# Designing a nanobody against a Clostridium botulinum glutaredoxin domain protein

The target was a glutaredoxin domain-containing protein from Clostridium botulinum, possibly a single domain of the full protein.

Target sequence: MIKVIGKENCPKCYITKKRLTDNEINFQYIDFEKDLNEKEQNEYISIARKQGQMALPLLFKNNTLVKTEDIL

Starting nanobody (VHH): QVQLQESGGGSVQAGGSLTLSCAASGYTSDTFRMGWFRQAPGKENEGVAAINLIVGIATYADSVKGRFTISRDNAKDTVYLRMNSLKPEDTAIYYCASYNGPDLKPSPNAYWGQGTQVTVSS

Backbone model:
């Protein structure tokens, strides 16, 4: 249910995956650069900007952008 | 396990319309894209249309743009392919897939349905 959008060489992305795993929360990891086309990348950037989030990773629950602390 | 069930295939005259459905059961959270691929006799498998299940953005093969529409019905893991203005060259077995990867490039661990035949006669 939880989707995590991150990239390679992203320490916060790694830390977020570890926190979710340690709390036994199932998630799918989506690579922003490898798994998404430009239209999709731009859409995710637009969603993040509307909510004041400026950096990866992005977390979605039921297709809604959430913060890590809201699901832990 | 994810299981994909296609339906809606059949025979139609050129210029006609069909709507294919693909229902996923046993859904897992390890894929975020669903799409349709087709294989005509003597041809390689080609991507037709796919949709990003998170943001709803669709991708189409050039050969079907303006004629086919992929959509998802609400929060269910069901996708539809509305095919209008069908041509004999659209005749193929159509497969639903659930996968990762961009556009019409399924990952090696994609889930595939059994296929449904679409036949368009002139």
């Amino acid at each position: 249910m939880i989707k995590v959008i991150g990239k390679e060489n992203c320490p916060k992305c790694y830390i977020t995956k570890k926190r979710l795993t340690d709390n036994e929360i199932n998630f799918q990891y989506i690579d922003f650069e490898k798994d998404l086309n430009e239209k999709e990348q731009n859409e995710y950037i637009s969603i993040a900007r509307k909510q004041g989030q400026m950096a990866l990773p992005l977390l979605f629950k039921n297709n809604t952008l959430v913060k890590t602390e809201d699901i832990l | 396990q994810v299981q994909l069930q296609e339906s809606g295939g059949g025979s139609v005259q050129a210029g006609g319309s069909l709507t294919l459905s693909c229902a996923a059961s046993g859904y897992t959270s390890d894929t975020f894209r669903m799409g349709w691929f087709r294989q005509a006799p003597g041809k390689e498998n080609e991507g037709v249309a796919a949709i990003n299940l998170i943001v709803g953005i669709a991708t189409y093969a050039d050969s079907v743009k303006g004629r086919f529409t992929i959509s998802r019905d609400n929060a269910k893991d069901t996708v539809y392919l509305r095919m209008n203005s069908l041509k004999p060259e659209d005749t193929a077995i159509y497969y639903c897939a659930s996968y990762n990867g961009p556009d019409l490039k399924p990952s090696p661990n994609a889930y595939w349905g059994q296929g449904t035949q679409v036949t368009v006669s002139s």

Residues are numbered sequentially along each chain, not by an antibody scheme. The target's site included a helix carrying Lys39, Glu40, Glu43 and Tyr44, a loop containing Asp35, Leu36 and Asn37, and strands bearing Lys3, Gln28 and Ile30. The nanobody met it with its three binding loops, CDR1, CDR2 and CDR3.

Nothing was measured experimentally; all structures and binding effects were computational predictions. Each round made changes to the best nanobody so far, called the parent sequence, and was compared with it.

## Round 1: Leu53 to Arg, Pro102 to Ala

Leu53 in CDR2, which grazed the target's Asn63, became Arg, while Pro102 in CDR3, which rested on the target's Asp35, became Ala. The variant ranked worse and was dropped. It could not be placed reliably on the target, so no contacts explained the loss or singled out either change.

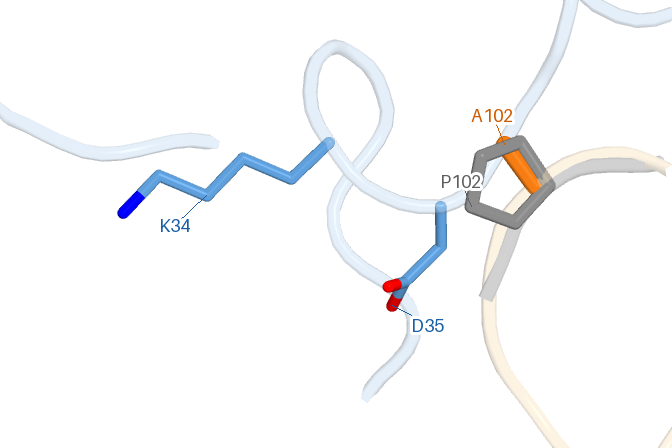
Pro102 to Ala beside the target's Lys34 and Asp35, with the old side chain gray, the new one orange and target residues blue. The close-ups each come from a single predicted structure, whose polar contacts are dashed; only those that persist from model to model count as bonds in the text.

## Round 2: Asp30 to Asn

Asp30 in CDR1, which made a backbone hydrogen bond with the target's Gln28, became Asn. Predicted binding was improved, and this variant became the parent sequence. Asn30 only brushed the target's Met1, Lys3 and Gln28. The change removed a negative charge while keeping a similar shape, but these faint contacts did not account for the gain.

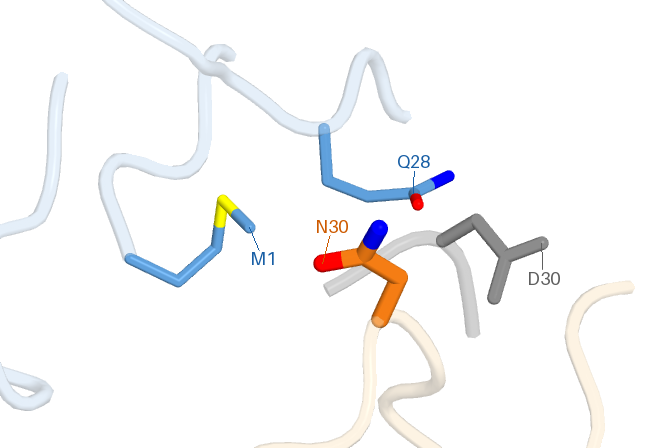
Asp30 to Asn, with the target's Met1 and Gln28.

## Round 3: Ile54 to Val, Val55 to Tyr

In CDR2, Ile54 lay against the target's Lys3 and Tyr44, and Val55 against its Glu43 and Tyr44. They became Val and Tyr, respectively. The variant scored far below the parent sequence and had no dependable binding position. Shortening one side chain may have left a gap, or enlarging the other may have crowded the helix.

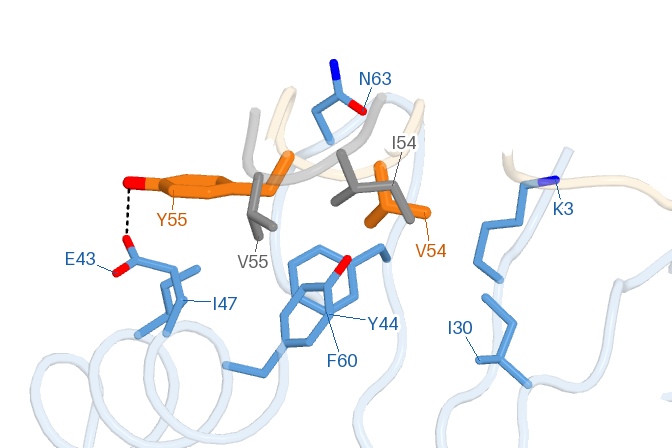
Ile54 to Val and Val55 to Tyr, among target residues including Lys3, Glu43, Tyr44 and Phe60.

## Round 4: Ile57 to Pro

Pro replaced Ile57, a CDR2 residue lying across Lys39, Glu40 and Glu43 of the target's helix. The modelled interaction got much weaker, and the arrangement of the complex became uncertain. Charged side chains have nonpolar stems that Ile can cover. Pro may have lost that fit or distorted the binder's backbone with its rigid ring.

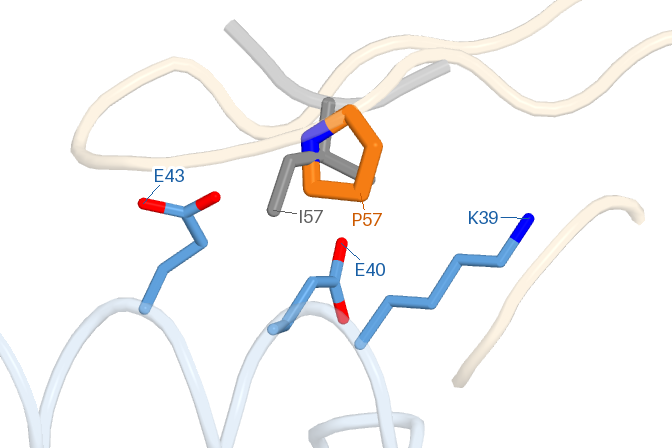
Ile57 to Pro, with the target's Lys39, Glu40 and Glu43.

## Round 5: Ile54 to Trp, Ile57 to Lys

Ile54, which contacted the target's Lys3 and Tyr44, became Trp, and Ile57, on the target's Lys39, Glu40 and Glu43, became Lys. This CDR2 pair ranked far worse, leaving no trustworthy contacts to inspect. Trp may have been too bulky, or Lys a poor substitute for branched nonpolar packing despite the nearby glutamates.

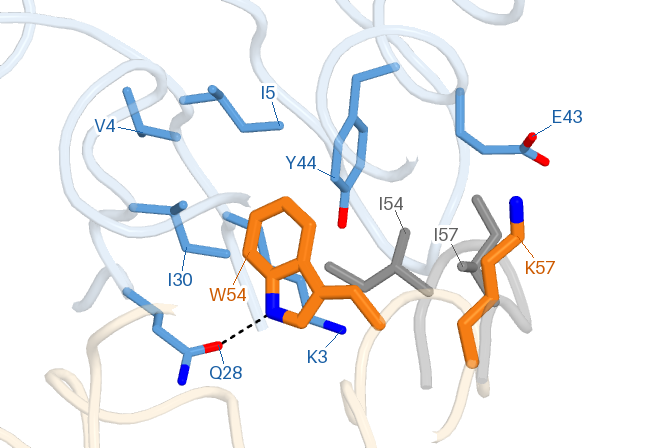
Ile54 to Trp and Ile57 to Lys, with target residues including Lys3, Ile30, Glu43 and Tyr44.

## Round 6: Arg33 to Met

Arg33 in CDR1 formed a salt bridge with the target's Glu40 and a hydrogen bond to the backbone of its Asp35. With Met in its place, predicted binding was greatly reduced, and no clear binding mode emerged. Met is long and flexible but has neither the charge nor the hydrogen bond donors of Arg, which probably explained the loss.

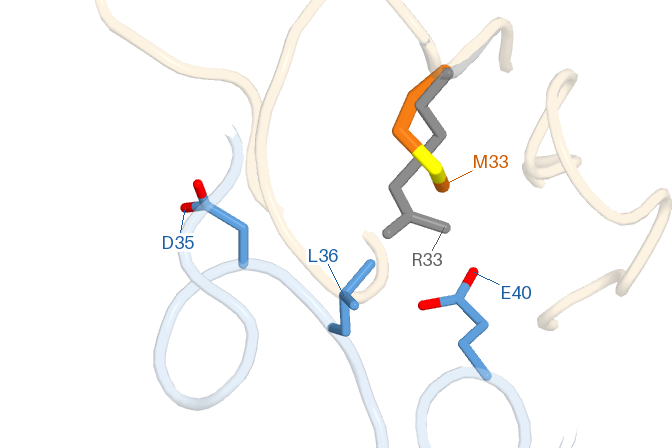
Arg33 to Met, overlaid on the earlier design's pose beside the target's Asp35, Leu36 and Glu40.

## Round 7: Asn30 to His, Asp103 to Gln

Asn30 in CDR1, lightly touching the target's Met1, Lys3 and Gln28, became His. Asp103 in CDR3, hydrogen-bonded to the target's Asn37, became Gln. The pair scored below the parent sequence. Both replacements were larger, but the modelled complex was too uncertain to show whether either fitted poorly.

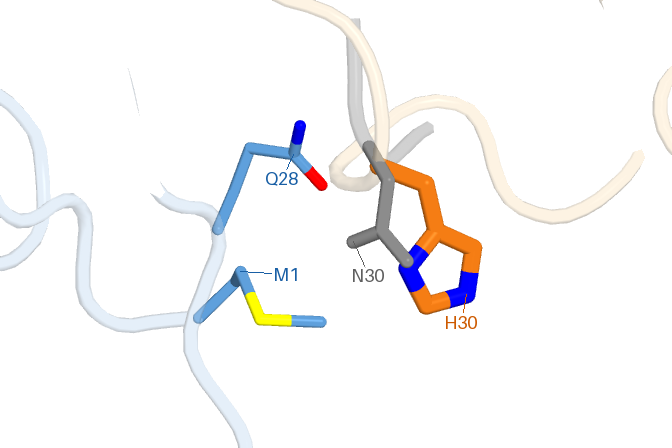
Asn30 to His, with the target's Met1 and Gln28.

## Round 8: Gly101 to Asp

Gly101 in CDR3, in marginal contact with the target's Asp35, became Asp. Predicted binding was essentially unchanged, so the parent sequence stayed. Asp101 found no consistent partner, while the binder's Ser29 gained contact with the target's Met1. The new side chain probably engaged the target too little to matter.

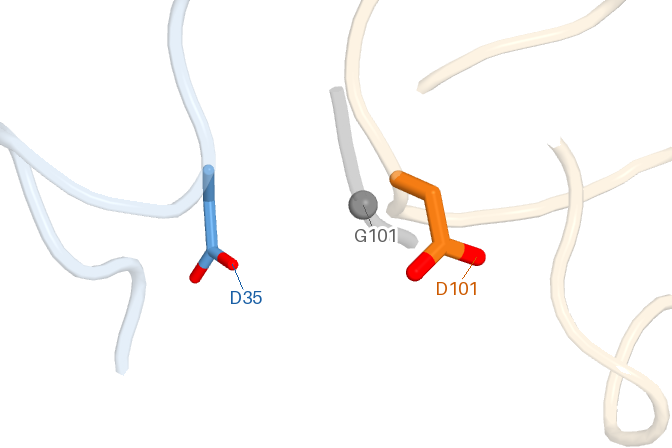
Gly101 to Asp, with the target's Asp35.

## Round 9: Arg33 to Leu

Leu replaced Arg33, the CDR1 residue linking the target's Glu40 and Asp35 backbone. The variant ranked far worse and could not be positioned with confidence. Two differently shaped nonpolar residues had now fared alike here, suggesting that the charge and hydrogen bonding of Arg mattered more than simply filling the space.

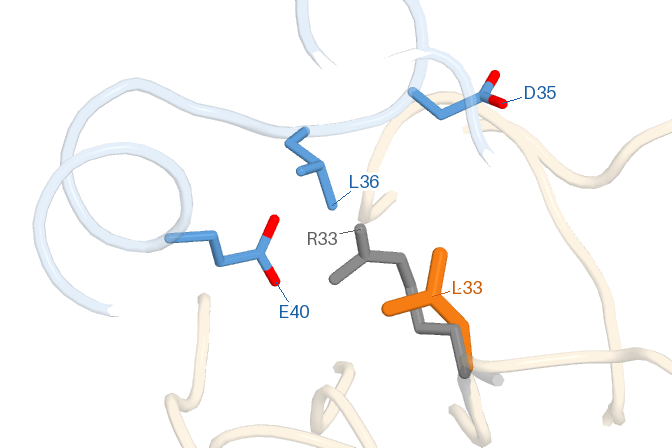
Arg33 to Leu, overlaid on the earlier design's pose beside the target's Asp35, Leu36 and Glu40.

## Round 10: Leu53 to Tyr, Ile57 to Tyr

Tyr replaced two CDR2 residues: Leu53, which skimmed the target's Asn63, and Ile57, which covered its Lys39, Glu40 and Glu43. The modelled interaction got weaker, with no reliable placement. The aromatic rings may have been hard to accommodate, although their effects could not be separated.

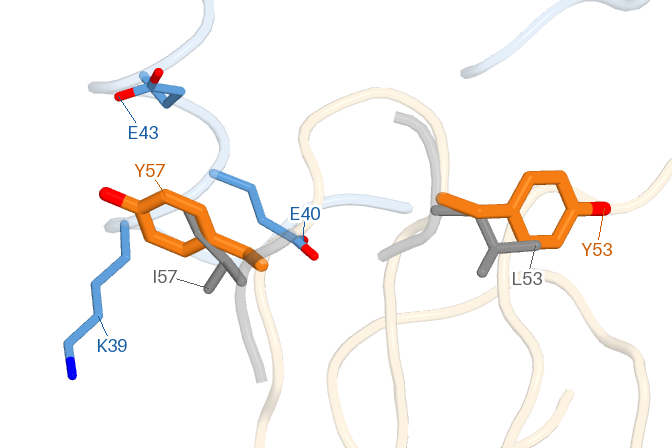
Ile57 to Tyr and Leu53 to Tyr, with the target's Lys39, Glu40 and Glu43.

## Round 11: Asn52 to Ile, Pro102 to Ser

Asn52 in CDR2, which leaned on and hydrogen-bonded to the target's Glu40, became Ile. Pro102 in CDR3, against the target's Asp35, became Ser. Predicted binding was sharply reduced, and the geometry was unresolved. Losing a polar group at 52 or loosening CDR3 could each have contributed.

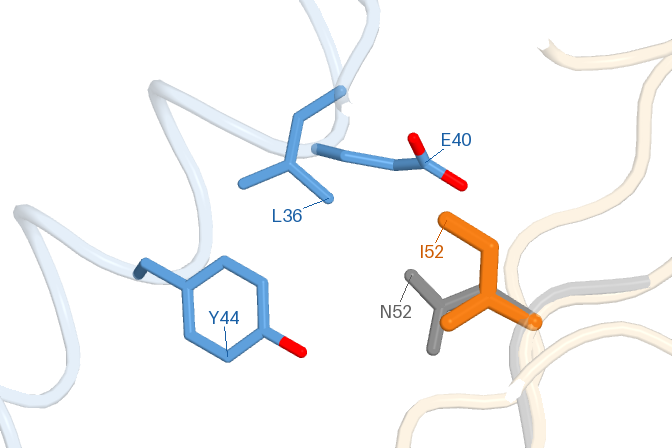
Asn52 to Ile, overlaid on the earlier design's pose beside the target's Leu36, Glu40 and Tyr44.

## Round 12: Asn52 to Asp

Asn52, the CDR2 hydrogen bond partner of the target's Glu40, was changed alone to Asp. The variant scored far above the parent sequence and replaced it.

Asp52 still lay against Glu40, but now also pressed on the target's Tyr44 and hydrogen-bonded to it. The binder's Leu53 gained a backbone hydrogen bond with the target's Asn63. Both Asp52 and the binder's Asp103 sat close to the like-charged Glu40, normally a penalty. The new bonds apparently outweighed it, perhaps helped by the positive charge of the binder's Arg33.

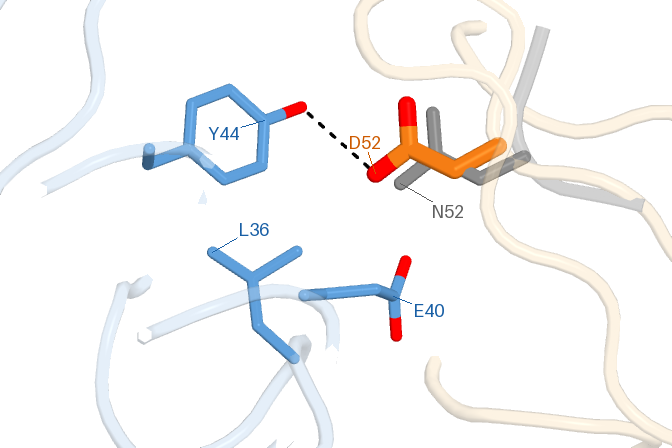
Asn52 to Asp, with the target's Leu36, Glu40 and Tyr44.

## Round 13: Leu53 to Tyr

Leu53 in CDR2, now joined to the target's Asn63 by a backbone hydrogen bond, became Tyr. The modelled interaction got much weaker. Tyr53 made only glancing contact with Asn63, and the bond was gone. The larger ring may have shifted the loop, since even a backbone bond can depend on how the side chain fits.

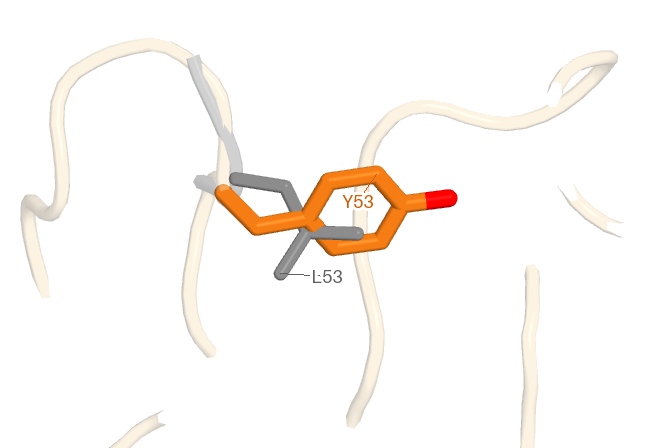
Leu53 to Tyr, with no target residue near enough to be drawn.

## Round 14: Ser29 to Lys, Val55 to Ile

Ser29 in CDR1, just reaching the target's Met1 and Lys3, became Lys. Val55 in CDR2, against the target's Glu43 and Tyr44, became Ile. The pair ranked better and was carried forward.

Lys29 remained peripheral, whereas Ile55 extended its packing to the target's Glu40 and Ile47. The binder's Asn30 and Thr31 gained backbone hydrogen bonds with the target's Gln28 and Lys3, respectively. Its Asp52 stopped pressing on Glu40, and its Asp103 was no longer close to that charge. Fuller coverage of the helix was a plausible cause, but neither change was tested alone.

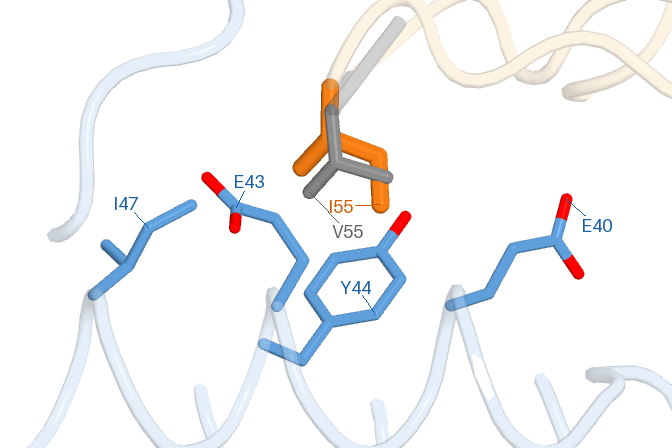
Val55 to Ile, with the target's Glu40, Glu43, Tyr44 and Ile47.

## Round 15: Asn30 to Asp

Asn30 in CDR1, with its backbone hydrogen bond to the target's Gln28, was returned to Asp. The variant ranked about level, and Asn was retained. Asp30 kept the bond, while the binder's Thr59 lost one to the target's Asn37. The advantage of Asn in round 2 therefore seemed to depend on the surrounding sequence.

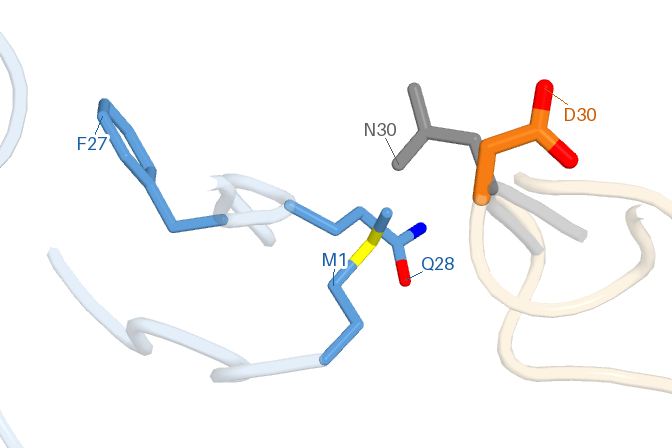
Asn30 to Asp, with the target's Met1, Phe27 and Gln28.

## Round 16: Ile54 to Asp, Asp103 to Ser

Ile54 in CDR2, by now nestled against the target's Lys3, Tyr44 and Phe60, became Asp. Asp103 in CDR3, hydrogen-bonded to the target's Asn37, became Ser. The variant scored far below the parent sequence.

Ser103 kept the Asn37 bond. Asp54 still touched Lys3 and formed a salt bridge with it, but lost both aromatic contacts. The binder also lost the backbone bonds of Thr31 and Leu53 and the packing of Pro102. Most likely the salt bridge could not repay the lost nonpolar contact, though Ser103 may have contributed.

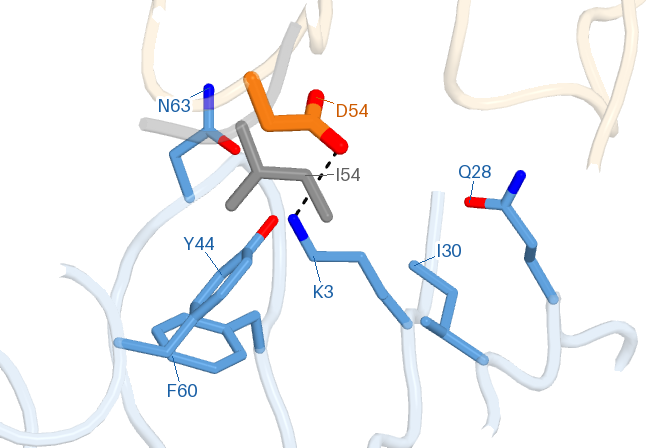
Ile54 to Asp, among target residues including Lys3, Tyr44, Phe60 and Asn63.

## Round 17: Thr31 to Gly, Pro102 to Lys

Thr31 in CDR1, which had a backbone hydrogen bond with the target's Lys3, became Gly. Pro102 in CDR3, resting on the target's Asp35, became Lys. Predicted binding was improved, and both changes were kept.

Gly31 only grazed the target's Gln28. Lys102 lay along the target's Leu36 and Asn37 and hydrogen-bonded to its Glu33 backbone. The binder's Tyr27 and Ile54 gained contact with the target's Met1 and Asn63, respectively, and its Asn100 traded a hydrogen bond with Gln28 for one with the target's Tyr29 backbone. The binder's Asn30 and Thr59 lost their bonds to the target. A long, positive side chain may have suited the target's acidic loop, but added flexibility from Gly31 could also have helped.

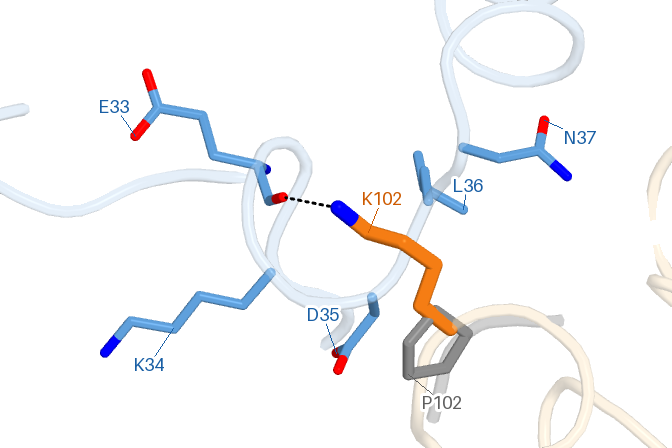
Pro102 to Lys, with the target's Glu33, Lys34, Asp35, Leu36 and Asn37.

## The resulting design

The best design came from round 17 and ranked far better than the start, with a confidently predicted interface. It carried Ser29 to Lys, Asp30 to Asn, Thr31 to Gly, Asn52 to Asp, Val55 to Ile and Pro102 to Lys.

Final sequence: QVQLQESGGGSVQAGGSLTLSCAASGYTKNGFRMGWFRQAPGKENEGVAAIDLIIGIATYADSVKGRFTISRDNAKDTVYLRMNSLKPEDTAIYYCASYNGKDLKPSPNAYWGQGTQVTVSS

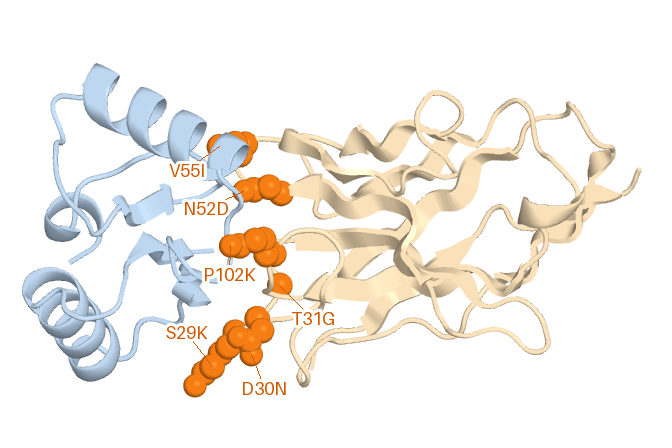
The whole final complex, with the target pale blue, the binder pale orange and side chains that differ from the start as orange spheres.

## What this target wants from a binder

The predictions favored a polar core beside a nonpolar patch. The core was the binder's Arg33, bonded to the target's Glu40 and Asp35 backbone, and its Asp52, hydrogen-bonded to the target's Tyr44. The patch consisted of medium-sized, branched CDR2 side chains: Ile54 on the target's Lys3, Tyr44 and Phe60, Ile55 and Ile57 along its helix, and Leu53 with a backbone bond to its Asn63. The binder's Phe32 covered the target's Ile30, Asp35 and Leu36, but was never varied.

In CDR3, the favored design offered hydrogen bonds to the target's loop from Gly101, Lys102 and Asp103. Support for Lys102, as for Ile55, came only from a paired change.

The predictions argued most clearly against nonpolar replacements for Arg33, Tyr at 53 and Pro at 57. Paired changes also cast doubt on Ile at 52, on smaller, bulkier or charged residues at 54, and on Tyr at 55 or 57. Charge matching alone was a poor guide: the models favored an acid at 52 despite the nearby Glu40, and disfavored the variant that traded packing at 54 for a salt bridge.